The starting design is a nanobody against the double-stranded RNA-binding domain of ribonuclease 3 from Nitrosomonas europaea.

Target: DSKTLLQEYLQSRKIALPEYSVLLAQGDPHAQVFHVECVIPGFGIRTRGEGTSRRRAEQEAARQAYELAIV

Starting binder: QVQLQESGGGLVQPGGSLRLSCAASGFTDIPISSSWVRQAPGEGREWVSSILSEDGSTYYADSVKGRFTIARDNVKNTLYLLMDSLKSDDTAVYYCAKLVRSRRTGRYRWYWGQGTQVTVSS

Co-folded model of the target and the binder:
């Protein structure tokens, strides 16, 4: 998954691991949308992802961050 | 029409100082961060420092902490890297990089300058 790919890439480059934070959980209890932030200080990368669970939102934020890191 | 142009590089003795500048023009997308990245001969790129646009937080690689300072001048749209106590290991081409998010699509994109050479030699 994207979180694992990002972690492995950063470890291979000896860069600090990503930091994930929940910015907001929005909506009714049965229909929440999570907004998560992924920060990679070592590359100046900050991305946001959304999903129906915290895990899904983290994966989307990580996917975008990974694409930016490998450029 | 987006441009990043670095300047201020040169030859300096160990222990010396330099100030690098990166002039930005033509940017209309949402700014995320501005960074300095360096590349020594025969090496991959190494991140040096970043400043985040949202809150102004600064970050430094361990190898430059306490010696380098990143700063922005929002009036001149210019990013700086103040380098003190330079060592031979700091010899590299230094690139300015700017991360933005498209207002139209929400996608993230890097823009890179052409680089400025810093050589630390006795």
């Amino acid at each position: 998954d994207s979180k694992t790919l990002l972690q492995e890439y950063l470890q291979s480059r000896k860069i600090a691991l990503p930091e994930y934070s929940v910015l907001l959980a929005q909506g009714d209890p049965h229909a929440q949308v999570f907004h998560v932030e992924c920060v990679i200080p070592g590359f100046g990368i900050r991305t946001r992802g959304e999903g129906t669970s915290r895990r899904r939102a983290e994966q989307e934020a990580a996917r975008q961050a990974y694409e930016l890191a490998i450029v | 029409q987006v441009q990043l142009q670095e300047s201020g590089g040169g030859l300096v003795q160990p222990g010396g100082s330099l100030r690098l500048s990166c002039a930005a023009s033509g940017f209309t997308d949402i700014p995320i961060s501005s960074s300095w990245v360096r590349q020594a001969p025969g090496e991959g790129r190494e991140w040096v420092s970043s400043i985040l646009s949202e809150d102004g937080s600064t970050y430094y690689a361990d190898s430059v902490k306490g010696r380098f300072t990143i700063a922005r001048d929002n009036v001149k749209n210019t990013l700086y890297l103040l380098m003190d106590s330079l060592k031979s290991d700091d010899t590299a081409v230094y690139y300015c990089a700017k991360l933005v998010r498209s207002r139209r699509t929400g996608r993230y994109r890097w823009y890179w300058g052409q680089g400025t050479q810093v050589t630390v030699s006795s």

The binder's W47 and Y59 rest on the target's P41–F43 loop, and S33 in CDR1 hydrogen-bonds to the backbone of target G44. Along that strand, binder I32 lies against R46, while E54 in CDR2 forms salt bridges with R46 and R48, close to the target's like-charged E37. From CDR3, L99, Y108 and W110 cover the strand and the helix bearing target Q64 and L68. Numbering is sequential along each chain and follows no antibody scheme. All structures and binding outcomes here are computed, and none has been measured.

Say we engineer Y59L+Y108F into the binder. Gain, loss, or no real change in binding?

A large predicted loss, so the start remains the reference. There, Y59 touches target P41, while Y108 lies against T47, Q64 and L68 and hydrogen-bonds to the R48 backbone. The variant has no reliable pose. Losing the hydroxyl of Y108 could matter, but either edit may be responsible.

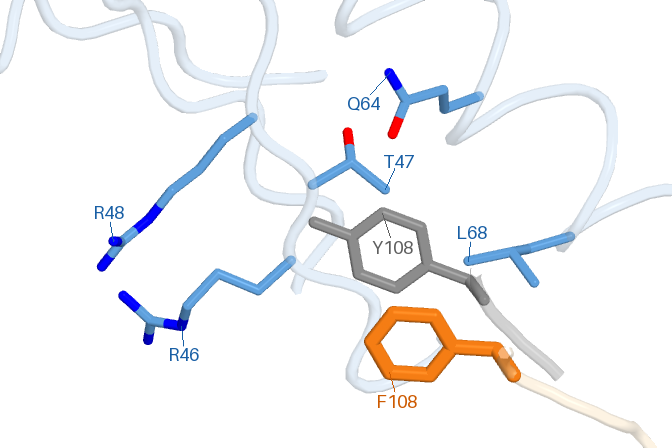
Y108F beside target T47, R48, Q64 and L68, with the old side chain gray, the new one orange and target residues blue. Only one of the repeated predictions is pictured each time, with dashes for its possible hydrogen bonds; a bond that most other predictions lack is treated as absent in the text.

What impact does S35Y+L99I have on binding strength?

Predicted strength decreases sharply. Binder S35 only grazes target F43 and G44, and L99 sits against I45 and L68. This design cannot be placed confidently. Tyrosine may crowd the interface, or isoleucine's earlier branch may fit poorly.

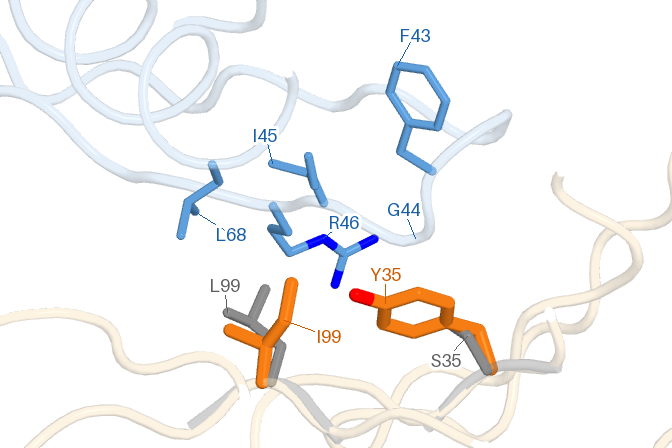
S35Y+L99I, overlaid on the reference pose, near target F43, G44, I45 and L68.

Is binding preserved in the I32P+D55L design?

No, it is predicted to be much reduced. Binder I32 leans on target R46 and D55 brushes it, but their replacements yield no dependable pose. Proline may distort CDR1, while leucine removes a negative charge near the arginine.

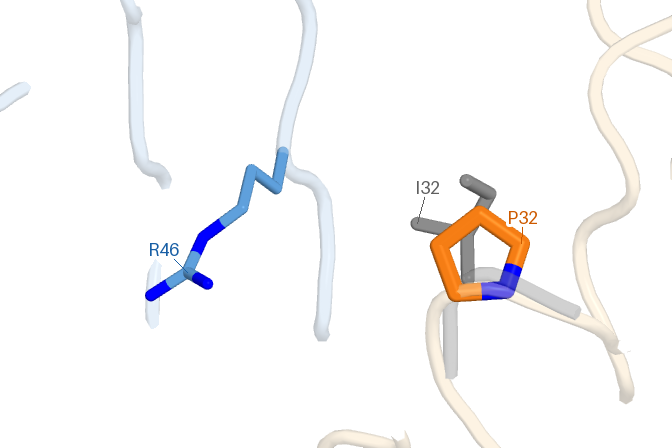
I32P, overlaid on the reference pose, beside target R46.

Suppose we introduce S53W. Gain, loss, or no real change?

A predicted gain, and this design becomes the reference. Neither serine nor tryptophan at this CDR2 position makes a steady contact with the target, so the contacts do not explain the improvement.

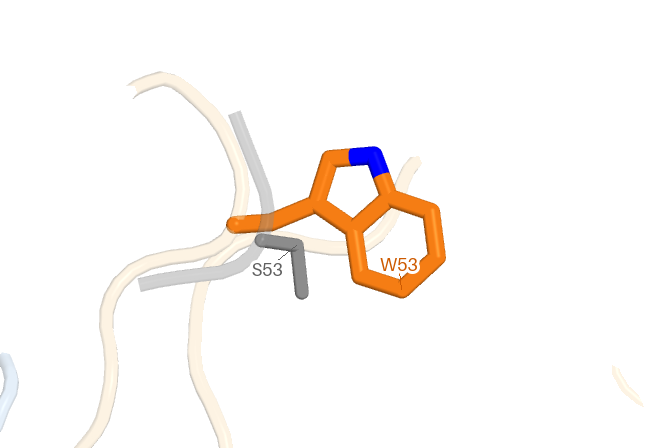
S53W, with no target residue close enough to be drawn.

How does S50F affect binding strength?

Modelled strength decreases greatly. In CDR2, S50 skims target P41, F43 and G44, whereas phenylalanine presses against them. More contact need not help: the ring may keep neighbouring binder residues from settling onto the target.

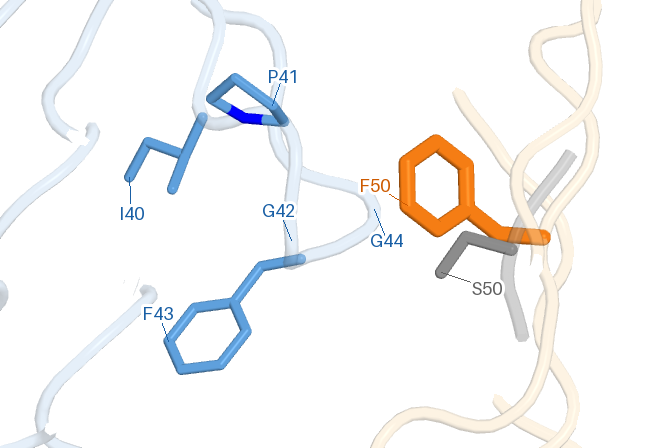
S50F beside target P41, F43 and G44.

Does the Y59F+Y108T design preserve binding?

No, predicted binding falls steeply, and no trustworthy pose emerges. Phenylalanine retains a ring for target P41 but drops the hydroxyl. Threonine is probably too short to span the strand and helix as Y108 does, though the two effects cannot be separated.

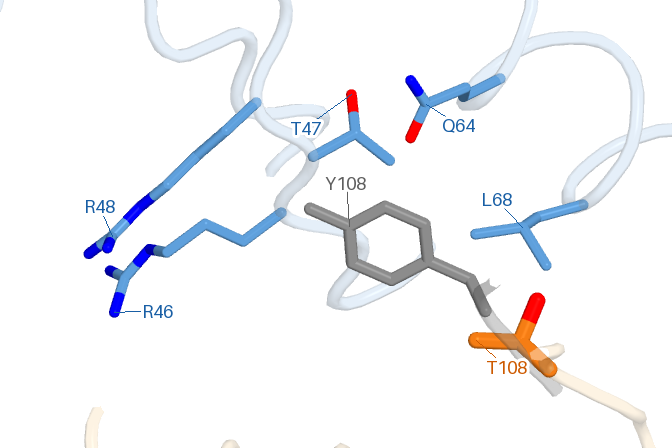
Y108T near target T47, R48, Q64 and L68.

Say we make Y108M alone. Gain, loss, or no real change?

A large computed loss, with the binder's placement uncertain. Methionine is hydrophobic, but offers neither a flat ring for target T47, Q64 and L68 nor a hydroxyl for the R48 backbone. Hydrophobicity alone seems insufficient here.

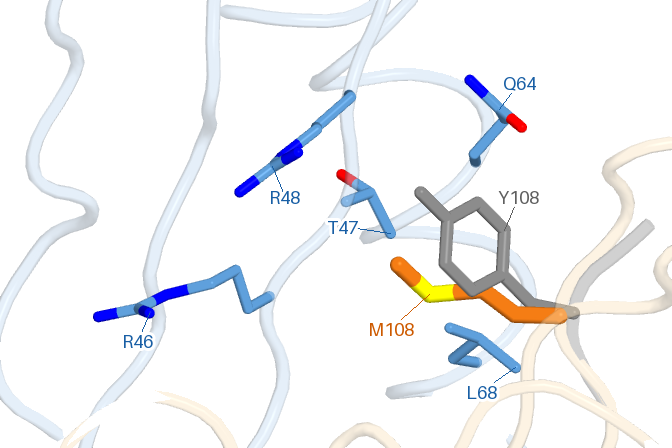
Y108M, overlaid on the reference pose, near target T47, R48, Q64 and L68.

What does S35M+G106D do to binding strength?

Expected strength drops sharply. Binder S35 lightly touches target F43 and G44, and G106 in CDR3 just reaches Q64. The variant has no clear pose. Methionine may be too bulky, or aspartate may disturb a loop shape that needs glycine.

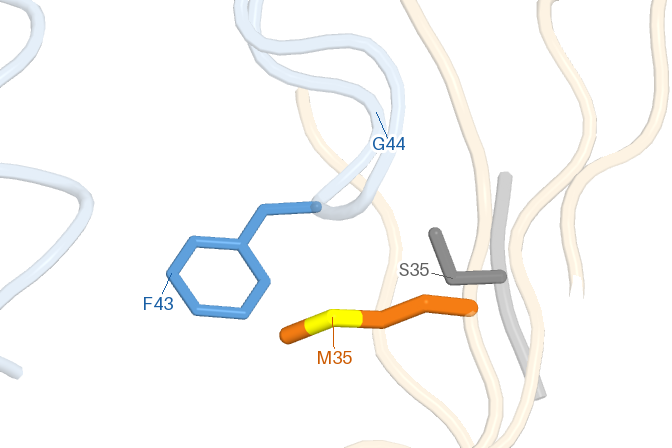
S35M beside target F43 and G44.

Is binding preserved with L52W?

Preserved and improved, by prediction. In CDR2, L52 rests on target G44, and tryptophan keeps that contact while reaching P41 and R46. Its broad ring plausibly covers the surface left open by glycine's lack of a side chain. The reference now carries L52W+S53W.

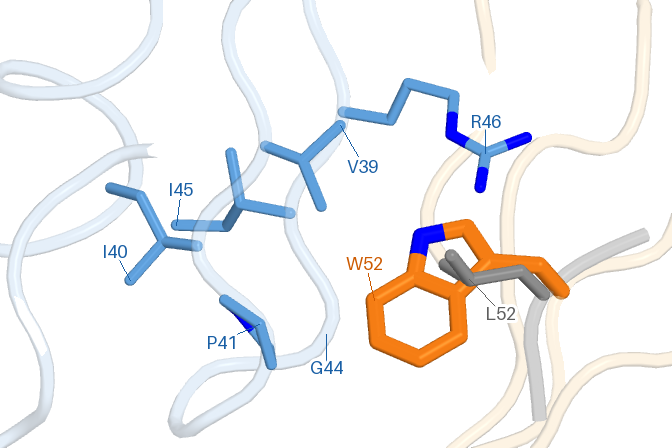
L52W near target P41, G44 and R46.

Suppose we put in Y59G. Gain, loss, or no real change?

A large predicted loss. In the current reference, Y59 of CDR2 covers target P41 and G42, and with glycine there is no reliable pose. Aromatic rings stack well on proline, so losing that surface is a likely cause.

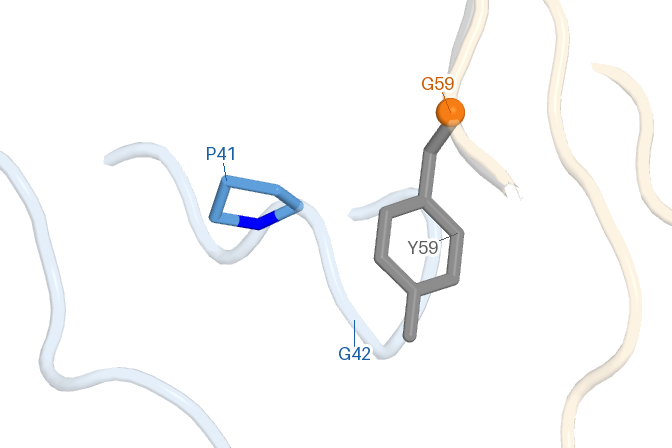
Y59G, overlaid on the reference pose, beside target P41 and G42.

What is the impact of S33G on binding strength?

Computed strength decreases greatly. The hydrogen bond to the target's G44 backbone disappears, and binder W52 loses P41 while Y59 loses G42. A new salt bridge from binder R107 to target E67 does not compensate. Serine appears to hold its neighbours in register.

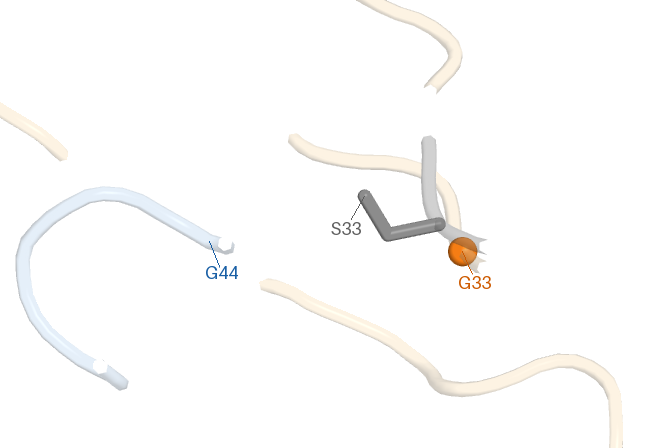
S33G beside target G44.

Is binding preserved in the Y59E+Y108W design?

No, it is predicted to be far weaker, with no settled pose. Glutamate puts a charge where tyrosine covers target P41 and G42, and tryptophan may not reproduce the bond from Y108 to the R48 backbone. Either could account for the result.

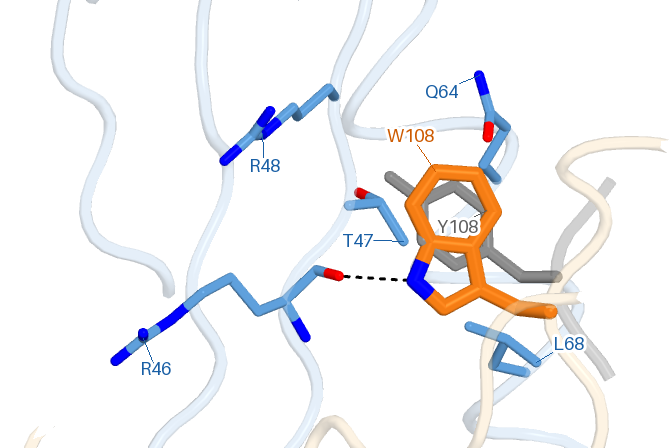
Y108W near target T47, R48, Q64 and L68.

Say we engineer W110V. Gain, loss, or no real change?

A large modelled loss. W110 lies against target I45 and L68 and hydrogen-bonds to the L68 backbone. The valine design cannot be positioned reliably, perhaps because it lacks both the reach and the ring NH donor.

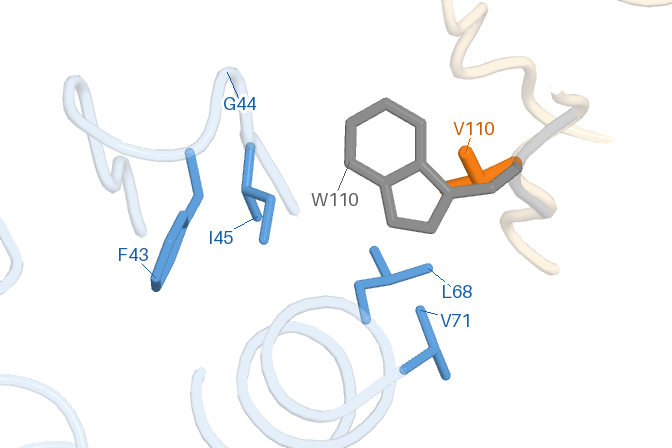
W110V, overlaid on the reference pose, near target I45, L68 and V71.

How does binding strength respond to L99W?

It is predicted to decrease steeply. Binder L99 nestles against target L68, whereas tryptophan leaves the pose unresolved. The space beside the target's strand and helix may not accept so different a shape.

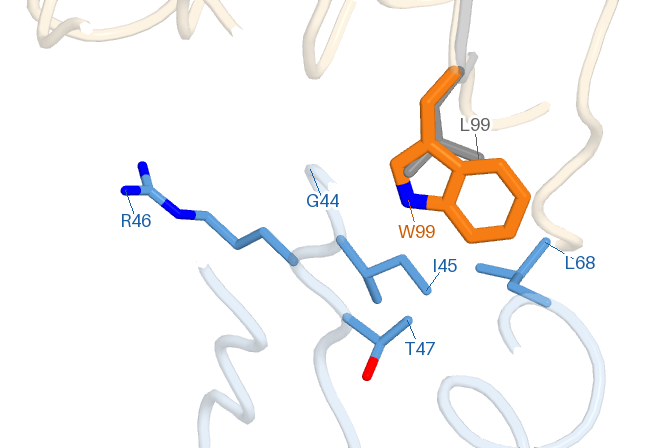
L99W, overlaid on the reference pose, near target I45, T47 and L68.

Does Y59L on its own preserve binding?

No, expected binding is much reduced, and the pose is uncertain. Leucine apparently cannot replace tyrosine over target P41 and G42. This edit could therefore explain the earlier Y59L+Y108F result, leaving the effect of Y108F unknown.

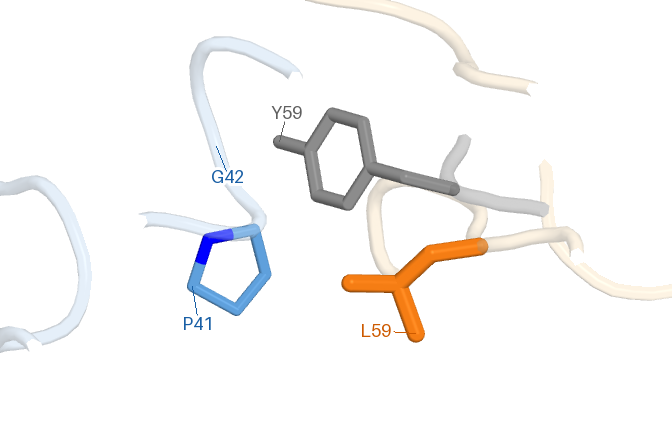
Y59L beside target P41 and G42.

Suppose we introduce W52F+R101Y. Gain, loss, or no real change?

A predicted gain, and both edits join the reference. F52 keeps target P41, G44 and R46 and adds I45, while binder S33 settles against G44. In CDR3, R101 grazes target R48, whereas Y101 has no steady contact. The smaller ring at 52 may fit better, or removing a positive charge near R48 may help, but neither edit is tested alone.

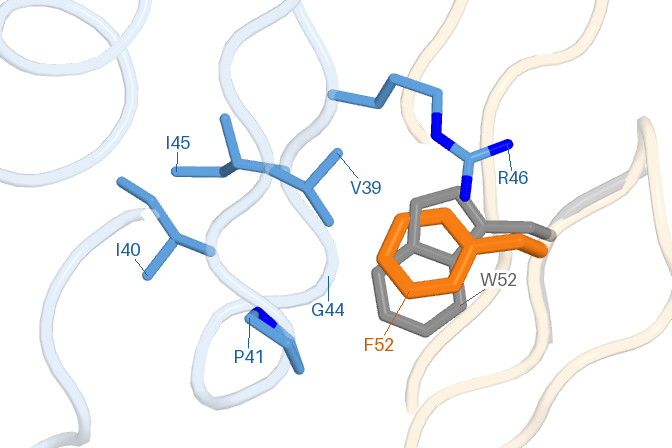
W52F near target P41, G44, I45 and R46.

What impact does F52T have on binding strength?

Predicted strength decreases greatly. Where phenylalanine spans target P41, G44, I45 and R46, threonine only brushes R46. This supports the inference that position 52 benefits from a broad aromatic face.

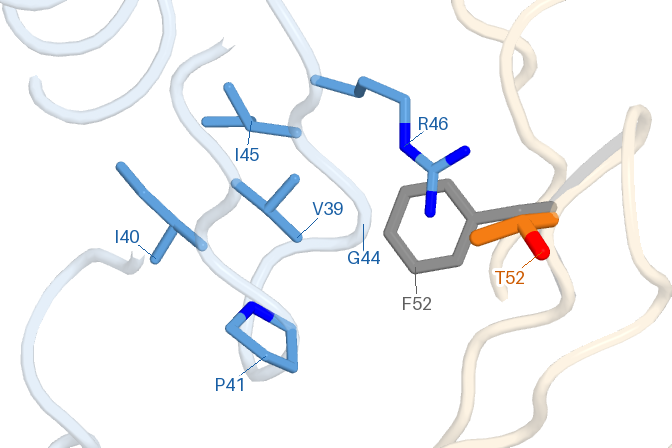
F52T near target P41, G44, I45 and R46.

The best design overall carries L52F+S53W+R101Y relative to the start. It is predicted to bind far better, and its interface is modelled with confidence.

Final binder: QVQLQESGGGLVQPGGSLRLSCAASGFTDIPISSSWVRQAPGEGREWVSSIFWEDGSTYYADSVKGRFTIARDNVKNTLYLLMDSLKSDDTAVYYCAKLVYSRRTGRYRWYWGQGTQVTVSS

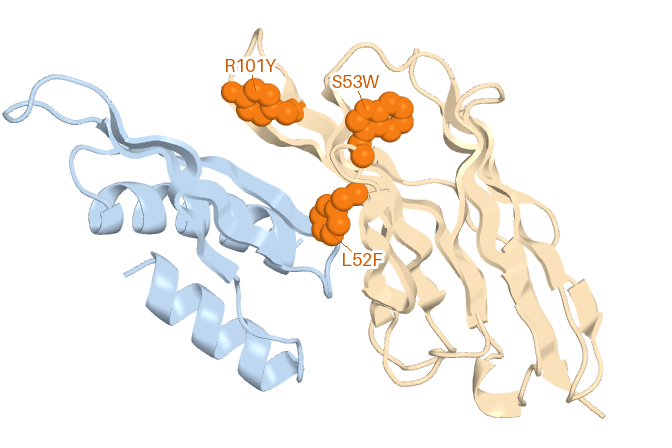
The final complex, with the target pale blue, the binder pale orange and side chains that differ from the start as orange spheres.

Against this target, the predictions favor aromatic cover for the loop and strand from P41 to R46, supplied by the binder's framework W47, tyrosine at 59 and phenylalanine or tryptophan at 52. Where strand meets helix, they favor tyrosine at 108, tryptophan at 110 and leucine at 99, all gathered on target L68.

Hydrogen bonds to the target's backbone recur in the final model: binder S33 reaches G44, W47 reaches F43, Y108 reaches R48, W110 reaches L68, and framework R45 reaches V71. Acidic side chains appear to suit the strand's arginines, with binder E54 pairing with R46 and R48, and D55 with R46. W53 and Y101 belong to the favored design without a steady contact to explain them.

The predictions disfavor removing the serine side chain at 33, trading the rings at 52, 59, 108 or 110 for smaller nonaromatic groups, and placing bulky rings at 50 or 99. Enlarging position 35 also looks risky, although that evidence comes only from paired edits.